Mutating a nanobody against a DUF1273 protein

The target is a DUF1273 domain-containing protein from an unclassified Pseudoflavonifractor. Its site combines two helices, a short strand and the adjoining loops, with hydrophobic side chains lying among lysines, arginines and histidines.

Target sequence: MSDFSSVESKVEQLISTLLTHHQHVDFLVGRNGDFDLLVTAAIKRWQSQTHSDACSLIWMLPYPTAELQTHLFDFEAYYDDIEVCQTAAQAHPKQAFQIRNREMVERSNLVVFYVAHSHGGAYQTLCYARKRGKALVNLAFPE

Starting nanobody: QVQLQESGGGLVQPGGSLRLSCAASGTISNPLLMGWYRQAPGKERELVASIFEYDNIDYAESVEGRFTISRDNVKNTLYLQMNSLKPEDTAMYYCRDLIRGSWGQGTQVTVSS

Structure prediction before any mutation:
């Protein structure tokens, strides 16, 4: 992600605007890449700076992991909730992340992407969101 | 509250062009994230294009290269320029504020051979 500062600023603006117009926002996030971590950190900064519980930071996993069990106390202190997508957990591991991603899309009112390439799992999820009529924004520029 | 009003739809032949407009009114002057949707008979409403500010634009594959989303903050208006129209573009087109969730009433686009 070559435009980290610009993307971070746009994410912060989006978070602030959402919380101006809604009494409460659930943010469903992963931990599967730099964008997930960037978004998560921005949400935590907002919570810290405003001292508000008007939003919930929810980490959604495709299945329980050893990392989760090993660091459970720390993760529970960091996230407001941790959820396992049951449908993904029951699927083949190679399909679990796609299933988790589709469940996040279905549950969401707005989906925020960083997808620069017209291929791969993230792109497939973006296409899914468009076809399902979900509100979405892609913060990447096509290459 | 924001009210969204679409205009510019109509009947056009294949290969033709239309420009849809969406005027936003109420207490907001520049919605941050806007989109165009369409719903063809018997199909689900789908996202055609979205724009965040002026420069984060997303297009559905079926319209990329043919449709252009843009906005004019002075007029508080969102546009969809539709070129090289095809019969499969026939649908009711809706403007939406993607932050607030507000929908317009829709404008019909019919591409008839």
């Amino acid at each position: 992600m070559s435009d980290f500062s610009s993307v971070e600023s746009k994410v912060e603006q989006l978070i602030s605007t959402l919380l101006t117009h809604h009494q409460h926002v659930d943010f469903l996030v992963g931990r599967n890449g730099d964008f997930d971590l960037l978004v998560t950190a921005a949400i935590k900064r907002w919570q810290s700076q405003t001292h508000s519980d008007a939003c919930s930071l929810i980490w959604m996993l495709p299945y329980p992991t050893a990392e989760l069990q090993t660091h459970l106390f720390d993760f529970e202190a960091y996230y407001d909730d941790i959820e396992v997508c049951q449908t993904a957990a029951q699927a083949h591991p190679k399909q679990a992340f796609q299933i988790r991603n589709r469940e996040m899309v279905e549950r969401s009112n707005l989906v925020v992407f960083y997808v620069a390439h017209s291929h791969g799992g993230a792109y497939q999820t973006l296409c899914y969101a468009r076809k399902r009529g979900k509100a979405l924004v892609n913060l990447a520029f096509p290459e | 509250q924001v009210q969204l009003q679409e205009s510019g739809g109509g009947l056009v032949q294949p290969g033709g062009s239309l420009r849809l407009s969406c005027a936003a009114s109420g207490t907001i002057s520049n919605p941050l994230l806007m989109g165009w949707y369409r719903q063809a008979p018997g199909k689900e409403r789908e996202l055609v294009a979205s724009i965040f500010e002026y420069d984060n634009i997303d297009y559905a594959e079926s319209v990329e290269g043919r449709f252009t989303i843009s906005r004019d903050n002075v007029k508080n208006t969102l546009y969809l320029q539709m070129n090289s129209l095809k019969p499969e573009d026939t649908a009711m087109y809706y403007c939406r504020d993607l932050i607030r969730g507000s929908w317009g009433q829709g404008t019909q686009v019919t591409v008839s051979s």

All structures and changes in binding here come from computer prediction, not from laboratory measurement. Residues are numbered sequentially along each chain, without an antibody numbering scheme. Each step mutates the template, meaning the best nanobody so far.

1. What does p.Arg100Gln do in CDR3? It is predicted to stabilize the complex, and the variant becomes the template. Arg100 rests against target His21 and hydrogen-bonds to it, while the shorter, neutral glutamine keeps only the packing. In CDR1, Pro31 takes over from Leu32 against target Gln13 and Thr17. The hydrogen bond appears dispensable, though the contacts do not show why the design improves.

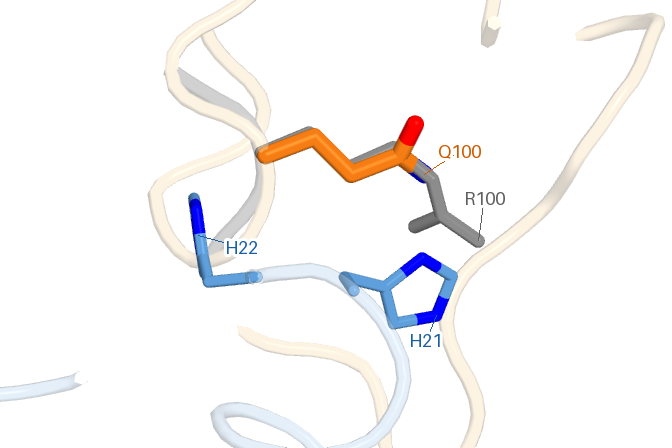
p.Arg100Gln beside target His21 and His22, with the old side chain gray, the new one orange and target residues blue. Each close-up shows one of several predicted models, with close polar atoms joined by dashes; the text follows the consensus of the predictions, so the two can differ.

2. How do p.Asn56Glu and p.Asp58Ile in CDR2 fare together with p.Gln100Asn? They are predicted to be very harmful, so the template stands. In the template, Asn56 hydrogen-bonds to target Lys10 and the backbone of target Leu139, Asp58 forms a salt bridge with target Arg130, and Gln100 lies against target His21. The variant cannot be placed reliably on the target. Isoleucine cannot form that salt bridge, and glutamate may be too long for asparagine's niche, but the blame cannot be apportioned.

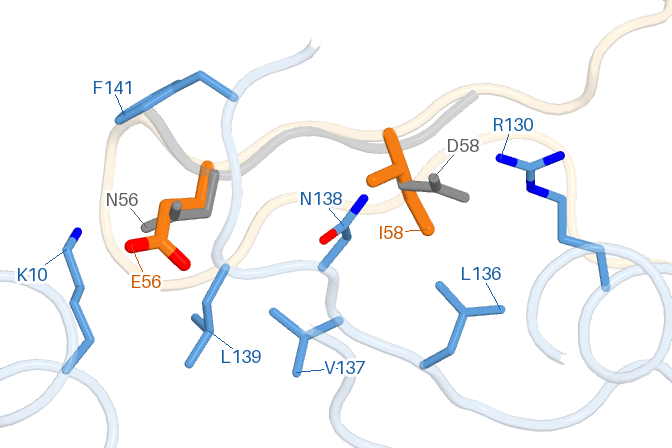
p.Asn56Glu and p.Asp58Ile, overlaid on the template's pose, near target Lys10, Arg130, Leu136 and Leu139.

3. What follows from p.Leu98Asp alone, in CDR3? The variant underperforms badly in silico and is dropped. Leu98 packs against target Ala135, whereas the aspartate version has no dependable binding geometry. Putting a charge beside a methyl group may be costly in this template, but that single contact says little about so large a loss.

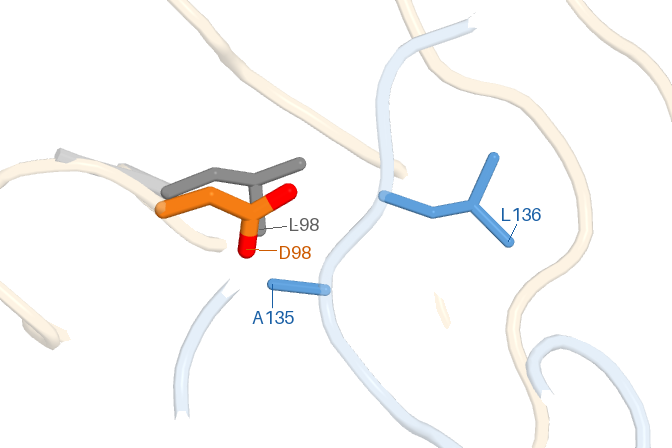
p.Leu98Asp, superimposed on the template's pose, beside target Ala135 and Leu136.

4. What if p.Leu98Asp comes with p.Asn30Pro in CDR1 and p.Gly101Leu in CDR3? The trio outperforms the template in silico and replaces it. Asp98 sits against target Ala135, as leucine did. Gly101 had no lasting contact, but Leu101 reaches target His22 and Asn109, while Pro30 gives up asparagine's faint touch on target Thr17. Binder Leu32 displaces Pro31 at target Gln13 and Thr17, and binder Leu47 gains a backbone hydrogen bond to target Arg130. Extra packing or stiffer loops may account for the gain. Evidently the effect of Asp98 depends on the rest of the design.

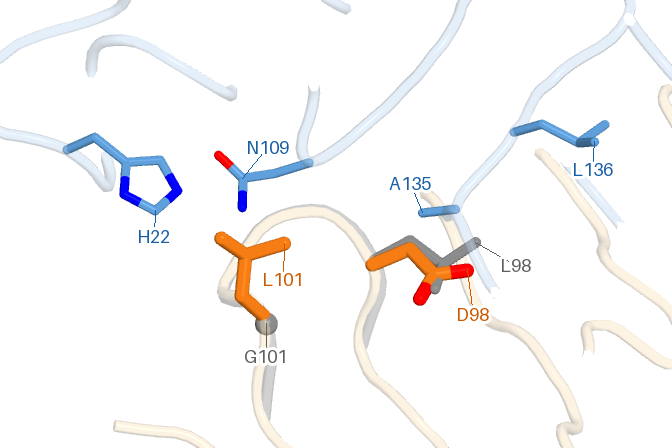
p.Leu98Asp and p.Gly101Leu with target His22, Asn109 and Ala135.

5. What comes of p.Ser29Lys, p.Glu53Gly and the reversal p.Asp98Leu? Together they are predicted to be harmless but no better, and none is kept. Position 29 in CDR1 has no stable target contact either way. Glycine removes the salt bridge from Glu53 in CDR2 to target Lys10, and Leu98 meets target Ala135 as aspartate does. Unless opposing effects cancel, neither that bridge nor the choice between these residues at 98 matters much here.

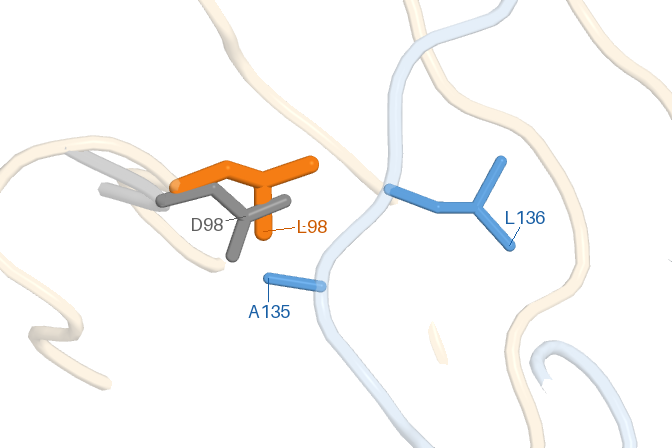
p.Asp98Leu next to target Ala135 and Leu136.

6. How does the design respond to p.Ser29Glu, p.Leu33Val and p.Tyr54Lys? The set is predicted to be helpful, and all three enter the template. Positions 29 and 54 make no persistent contact before or after. In CDR1, Leu33 leans on target Leu110, whereas the smaller, branched valine meets target Val137 on the strand. Binder Glu53 gains a hydrogen bond to target Gln13, although some packing is lost elsewhere, including binder Phe52 on target Leu139. A better fit against the strand is plausible, but valine is not tested alone.

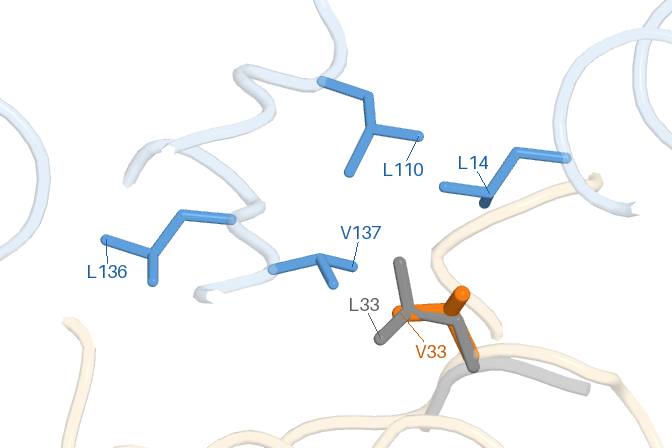
p.Leu33Val among target Leu14, Leu110, Leu136 and Val137.

7. What is the effect of p.Phe52His, p.Tyr59Phe and p.Arg96Thr? They are predicted to destabilize the complex severely and are discarded. In the template's CDR2, Phe52 covers target Lys10, Leu14 and Val137, and Tyr59 bonds through its backbone to target Arg130. Arg96 in CDR3 only grazes target Asn109 and Ala135. No trustworthy arrangement emerges for the variant. Since phenylalanine at 59 could still make a backbone bond, suspicion falls more naturally on position 52.

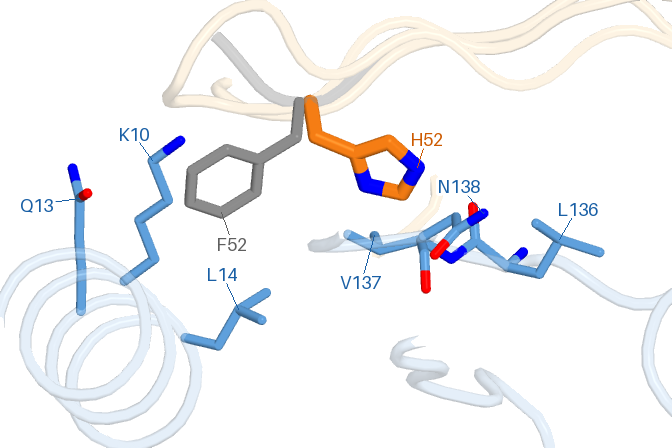
p.Phe52His, placed in the template's pose, near target Lys10, Leu14 and Val137.

8. Does p.Asp55Glu in CDR2 change anything? It performs about level with the template in silico and is not adopted. Asp55 just brushes target Lys10 and Phe141, while the longer glutamate forms a salt bridge with that lysine. The attraction may be offset by the cost of shedding water and ordering two flexible side chains.

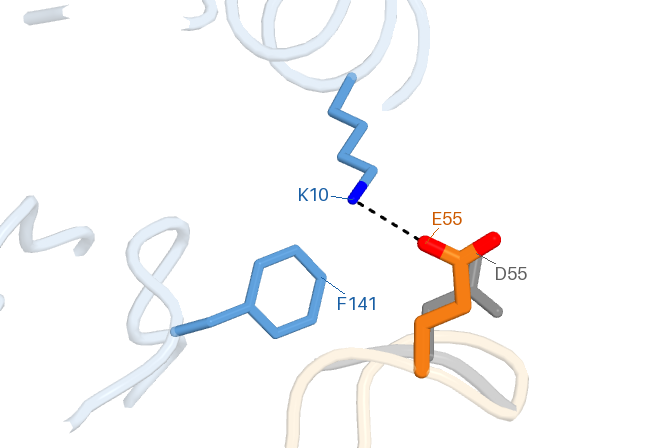
p.Asp55Glu with target Lys10 and Phe141.

9. What does p.Phe52His do by itself? It is predicted to be very harmful, and Phe52 stays. Phenylalanine spans target Lys10 and Leu14 on a helix and target Val137 on the strand; with histidine, the nanobody's position becomes uncertain. A smaller, more polar ring probably suits this greasy patch poorly. This mutation would suffice to explain step 7, although that does not clear its companions there.

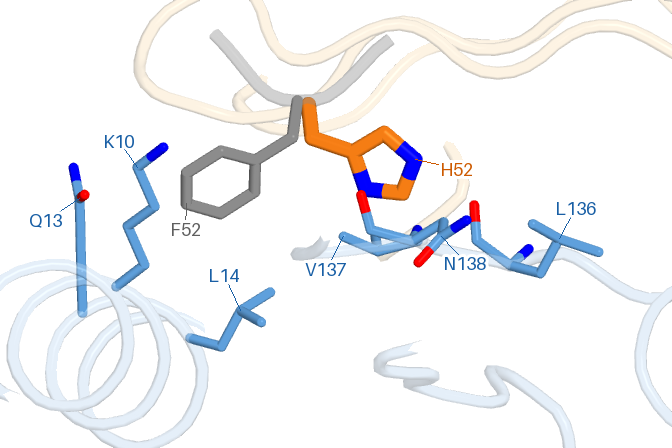
p.Phe52His, overlaid on the template's pose, with target Lys10, Gln13, Leu14 and Val137.

10. How do p.Ile28Ser, p.Glu53Asp and p.Gln100Thr compare with the template? They are predicted to be harmless, without a gain, so the template is unchanged. Position 28 in CDR1 has no regular partner in either form. The shorter Asp53 loses glutamate's hydrogen bond to target Gln13, Thr100 preserves the packing on target His21, and binder Phe52 picks up target Leu139. Again, the polar contact from position 53 looks optional.

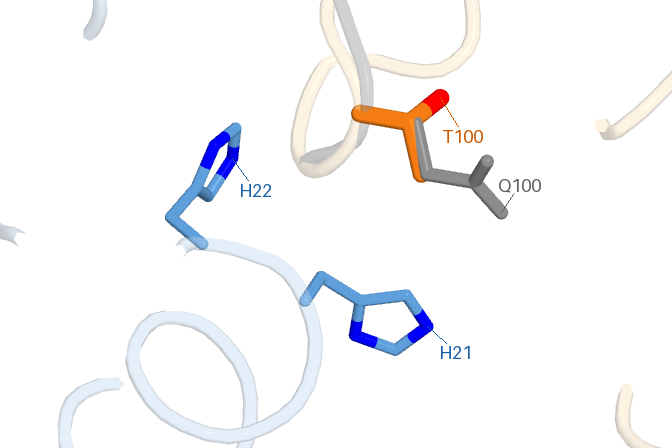
p.Gln100Thr beside target His21 and His22.

11. What happens with p.Ile99Ser in CDR3? The variant underperforms by a wide margin in silico and is set aside. Ile99 nestles against target Thr17, Leu18 and His21, and its backbone hydrogen-bonds to target His22. Serine retains the backbone bond but loses the packing. Because this is a lone mutation, it points strongly to a need for hydrophobic bulk against this helix.

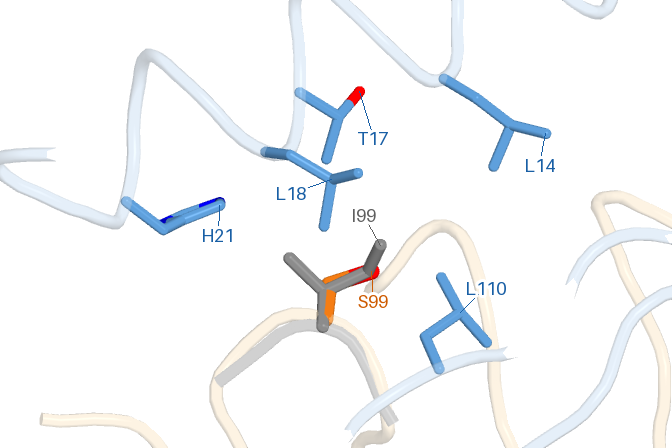
p.Ile99Ser facing target Thr17, Leu18 and His21.

12. Where do p.Leu32Ile, p.Asp58Leu and p.Leu101Arg lead? They are predicted to destabilize the complex greatly, and the template remains. Its Leu32 lies along target Gln13, Leu14 and Thr17, its Asp58 pairs with target Arg130, and its Leu101 touches target Asn109. The variant's placement is too uncertain to read new contacts. As in step 2, a hydrophobic residue replaces the acid at 58, which may be costly, but altered branching at 32 or the charge at 101 could also contribute.

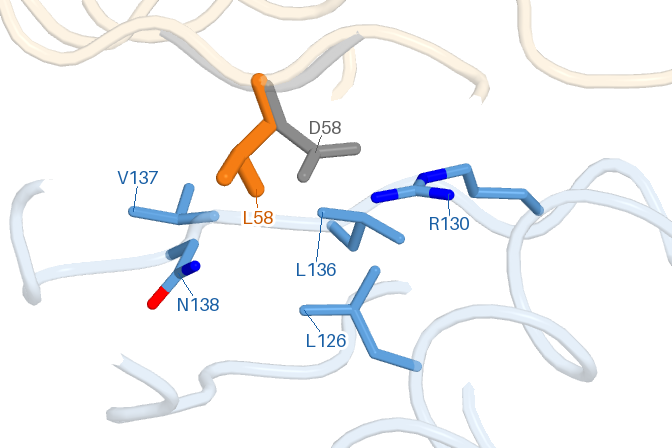
p.Asp58Leu, superimposed on the template's pose, near target Leu126, Arg130 and Leu136.

13. How does p.Arg96Tyr fare? It is predicted to be harmful, though less so than the previous step, and is not retained. Arginine skims target Asn109 and Ala135, while tyrosine settles against the alanine. Framework Tyr37 also gains contacts with target Lys134 and Ala135. However, binder Phe52 leaves target Leu14, binder Glu53 loses target Gln13, and binder Glu46 stops packing against target Lys131. The ring may tighten one part of the interface at the expense of others.

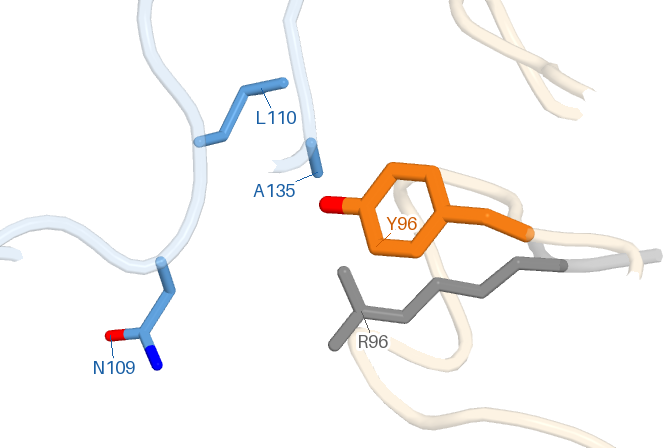
p.Arg96Tyr with target Asn109, Leu110 and Ala135.

14. What results from p.Phe52Ser, p.Asp55Asn and p.Ile99Tyr? This variant underperforms heavily in silico and goes no further. It yields no reliable complex, so only the old contacts can guide us. Serine presumably cannot cover target Leu14 and Val137 as Phe52 does, and tyrosine may be too bulky for Ile99's place by target Thr17, Leu18 and His21. Asp55, with only glancing contacts, seems the least likely cause.

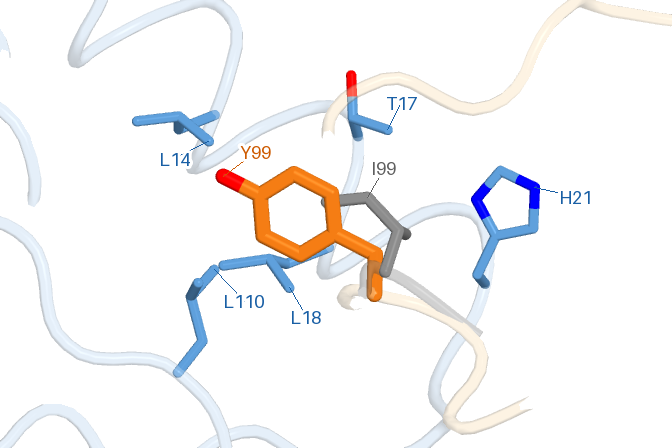
p.Ile99Tyr, placed in the template's pose, beside target Thr17, Leu18 and His21.

15. What about p.Asp58Tyr, p.Asp98Tyr and p.Gln100Ser? They are predicted to be very harmful and are rejected. Tyr58 packs against target Leu126, Arg130 and Leu136 but forfeits aspartate's salt bridge. Tyr98 extends beyond target Ala135 to Leu110, Leu136 and Val137, while Ser100 lets go of target His21. Binder Glu46 now pairs with target Arg130, yet binder Leu47 and Asn56 lose their bonds to the backbones of target Arg130 and Asn138, respectively. The large rings may add packing while wedging apart better-matched contacts.

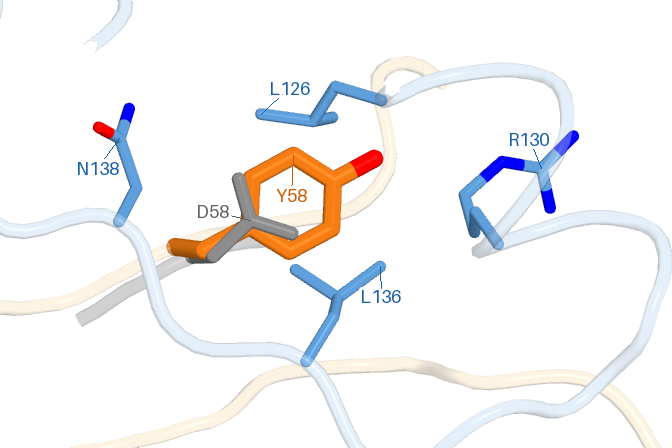
p.Asp58Tyr among target Leu126, Arg130, Leu136 and Asn138.

16. What do p.Phe52Tyr, p.Glu53Val and p.Asp98Gly do together? They are predicted to leave the complex about as stable, so the template is kept. Tyr52 retains phenylalanine's packing, reaches target Leu139 and hydrogen-bonds to the backbone of target Lys10. Val53 loses the hydrogen bond to target Gln13, and Gly98 has only slight contact with target Leu110 and Ala135. Tyrosine probably serves where histidine does not because it preserves the six-membered carbon ring.

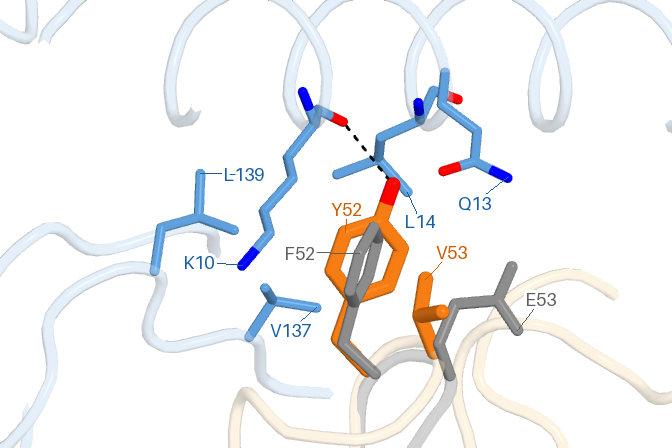
p.Phe52Tyr and p.Glu53Val with target Lys10, Gln13, Leu14, Val137 and Leu139.

The best design is the template from step 6, which far outperforms the starting nanobody in silico and has a confidently predicted interface. It carries p.Ser29Glu, p.Asn30Pro, p.Leu33Val, p.Tyr54Lys, p.Leu98Asp, p.Arg100Gln and p.Gly101Leu.

Final nanobody: QVQLQESGGGLVQPGGSLRLSCAASGTIEPPLVMGWYRQAPGKERELVASIFEKDNIDYAESVEGRFTISRDNVKNTLYLQMNSLKPEDTAMYYCRDDIQLSWGQGTQVTVSS

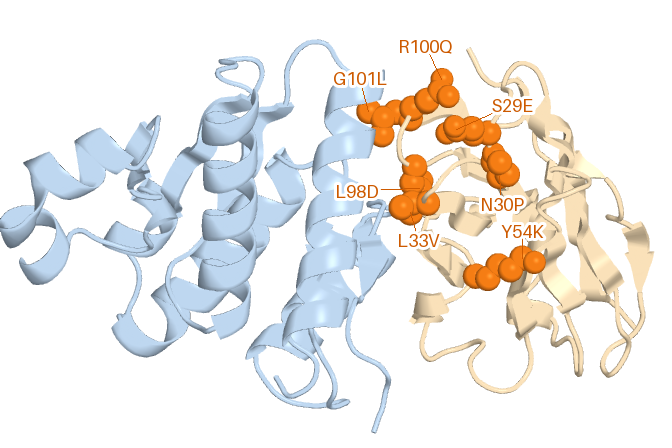
The whole final complex, with the target pale blue, the binder pale orange and side chains that differ from the start as orange spheres.

Against this target, the predictions favor two hydrophobic anchors on the binder, each supported by a lone mutation. Position 52 needs phenylalanine, or apparently tyrosine, over target Lys10, Leu14 and Val137. Position 99 needs a side chain like isoleucine against target Thr17, Leu18 and His21. With less certainty, since they change only in groups, the predictions also favor binder Asp58 opposite target Arg130 and binder Asn56 along the backbone of target Asn138 and Leu139.

Around these, the favored binder packs Leu32, Val33 and Leu101 against the target, has glutamine in preference to arginine at 100, and bonds to the target's backbone through Arg45, Leu47 and Ser50. Binder positions 53 and 55 appear tolerant, while 98 depends on context. The predictions argue against histidine at 52, serine at 99, tyrosine at 96, and combinations that remove the acid at 58, even when bulkier replacements touch more of the target.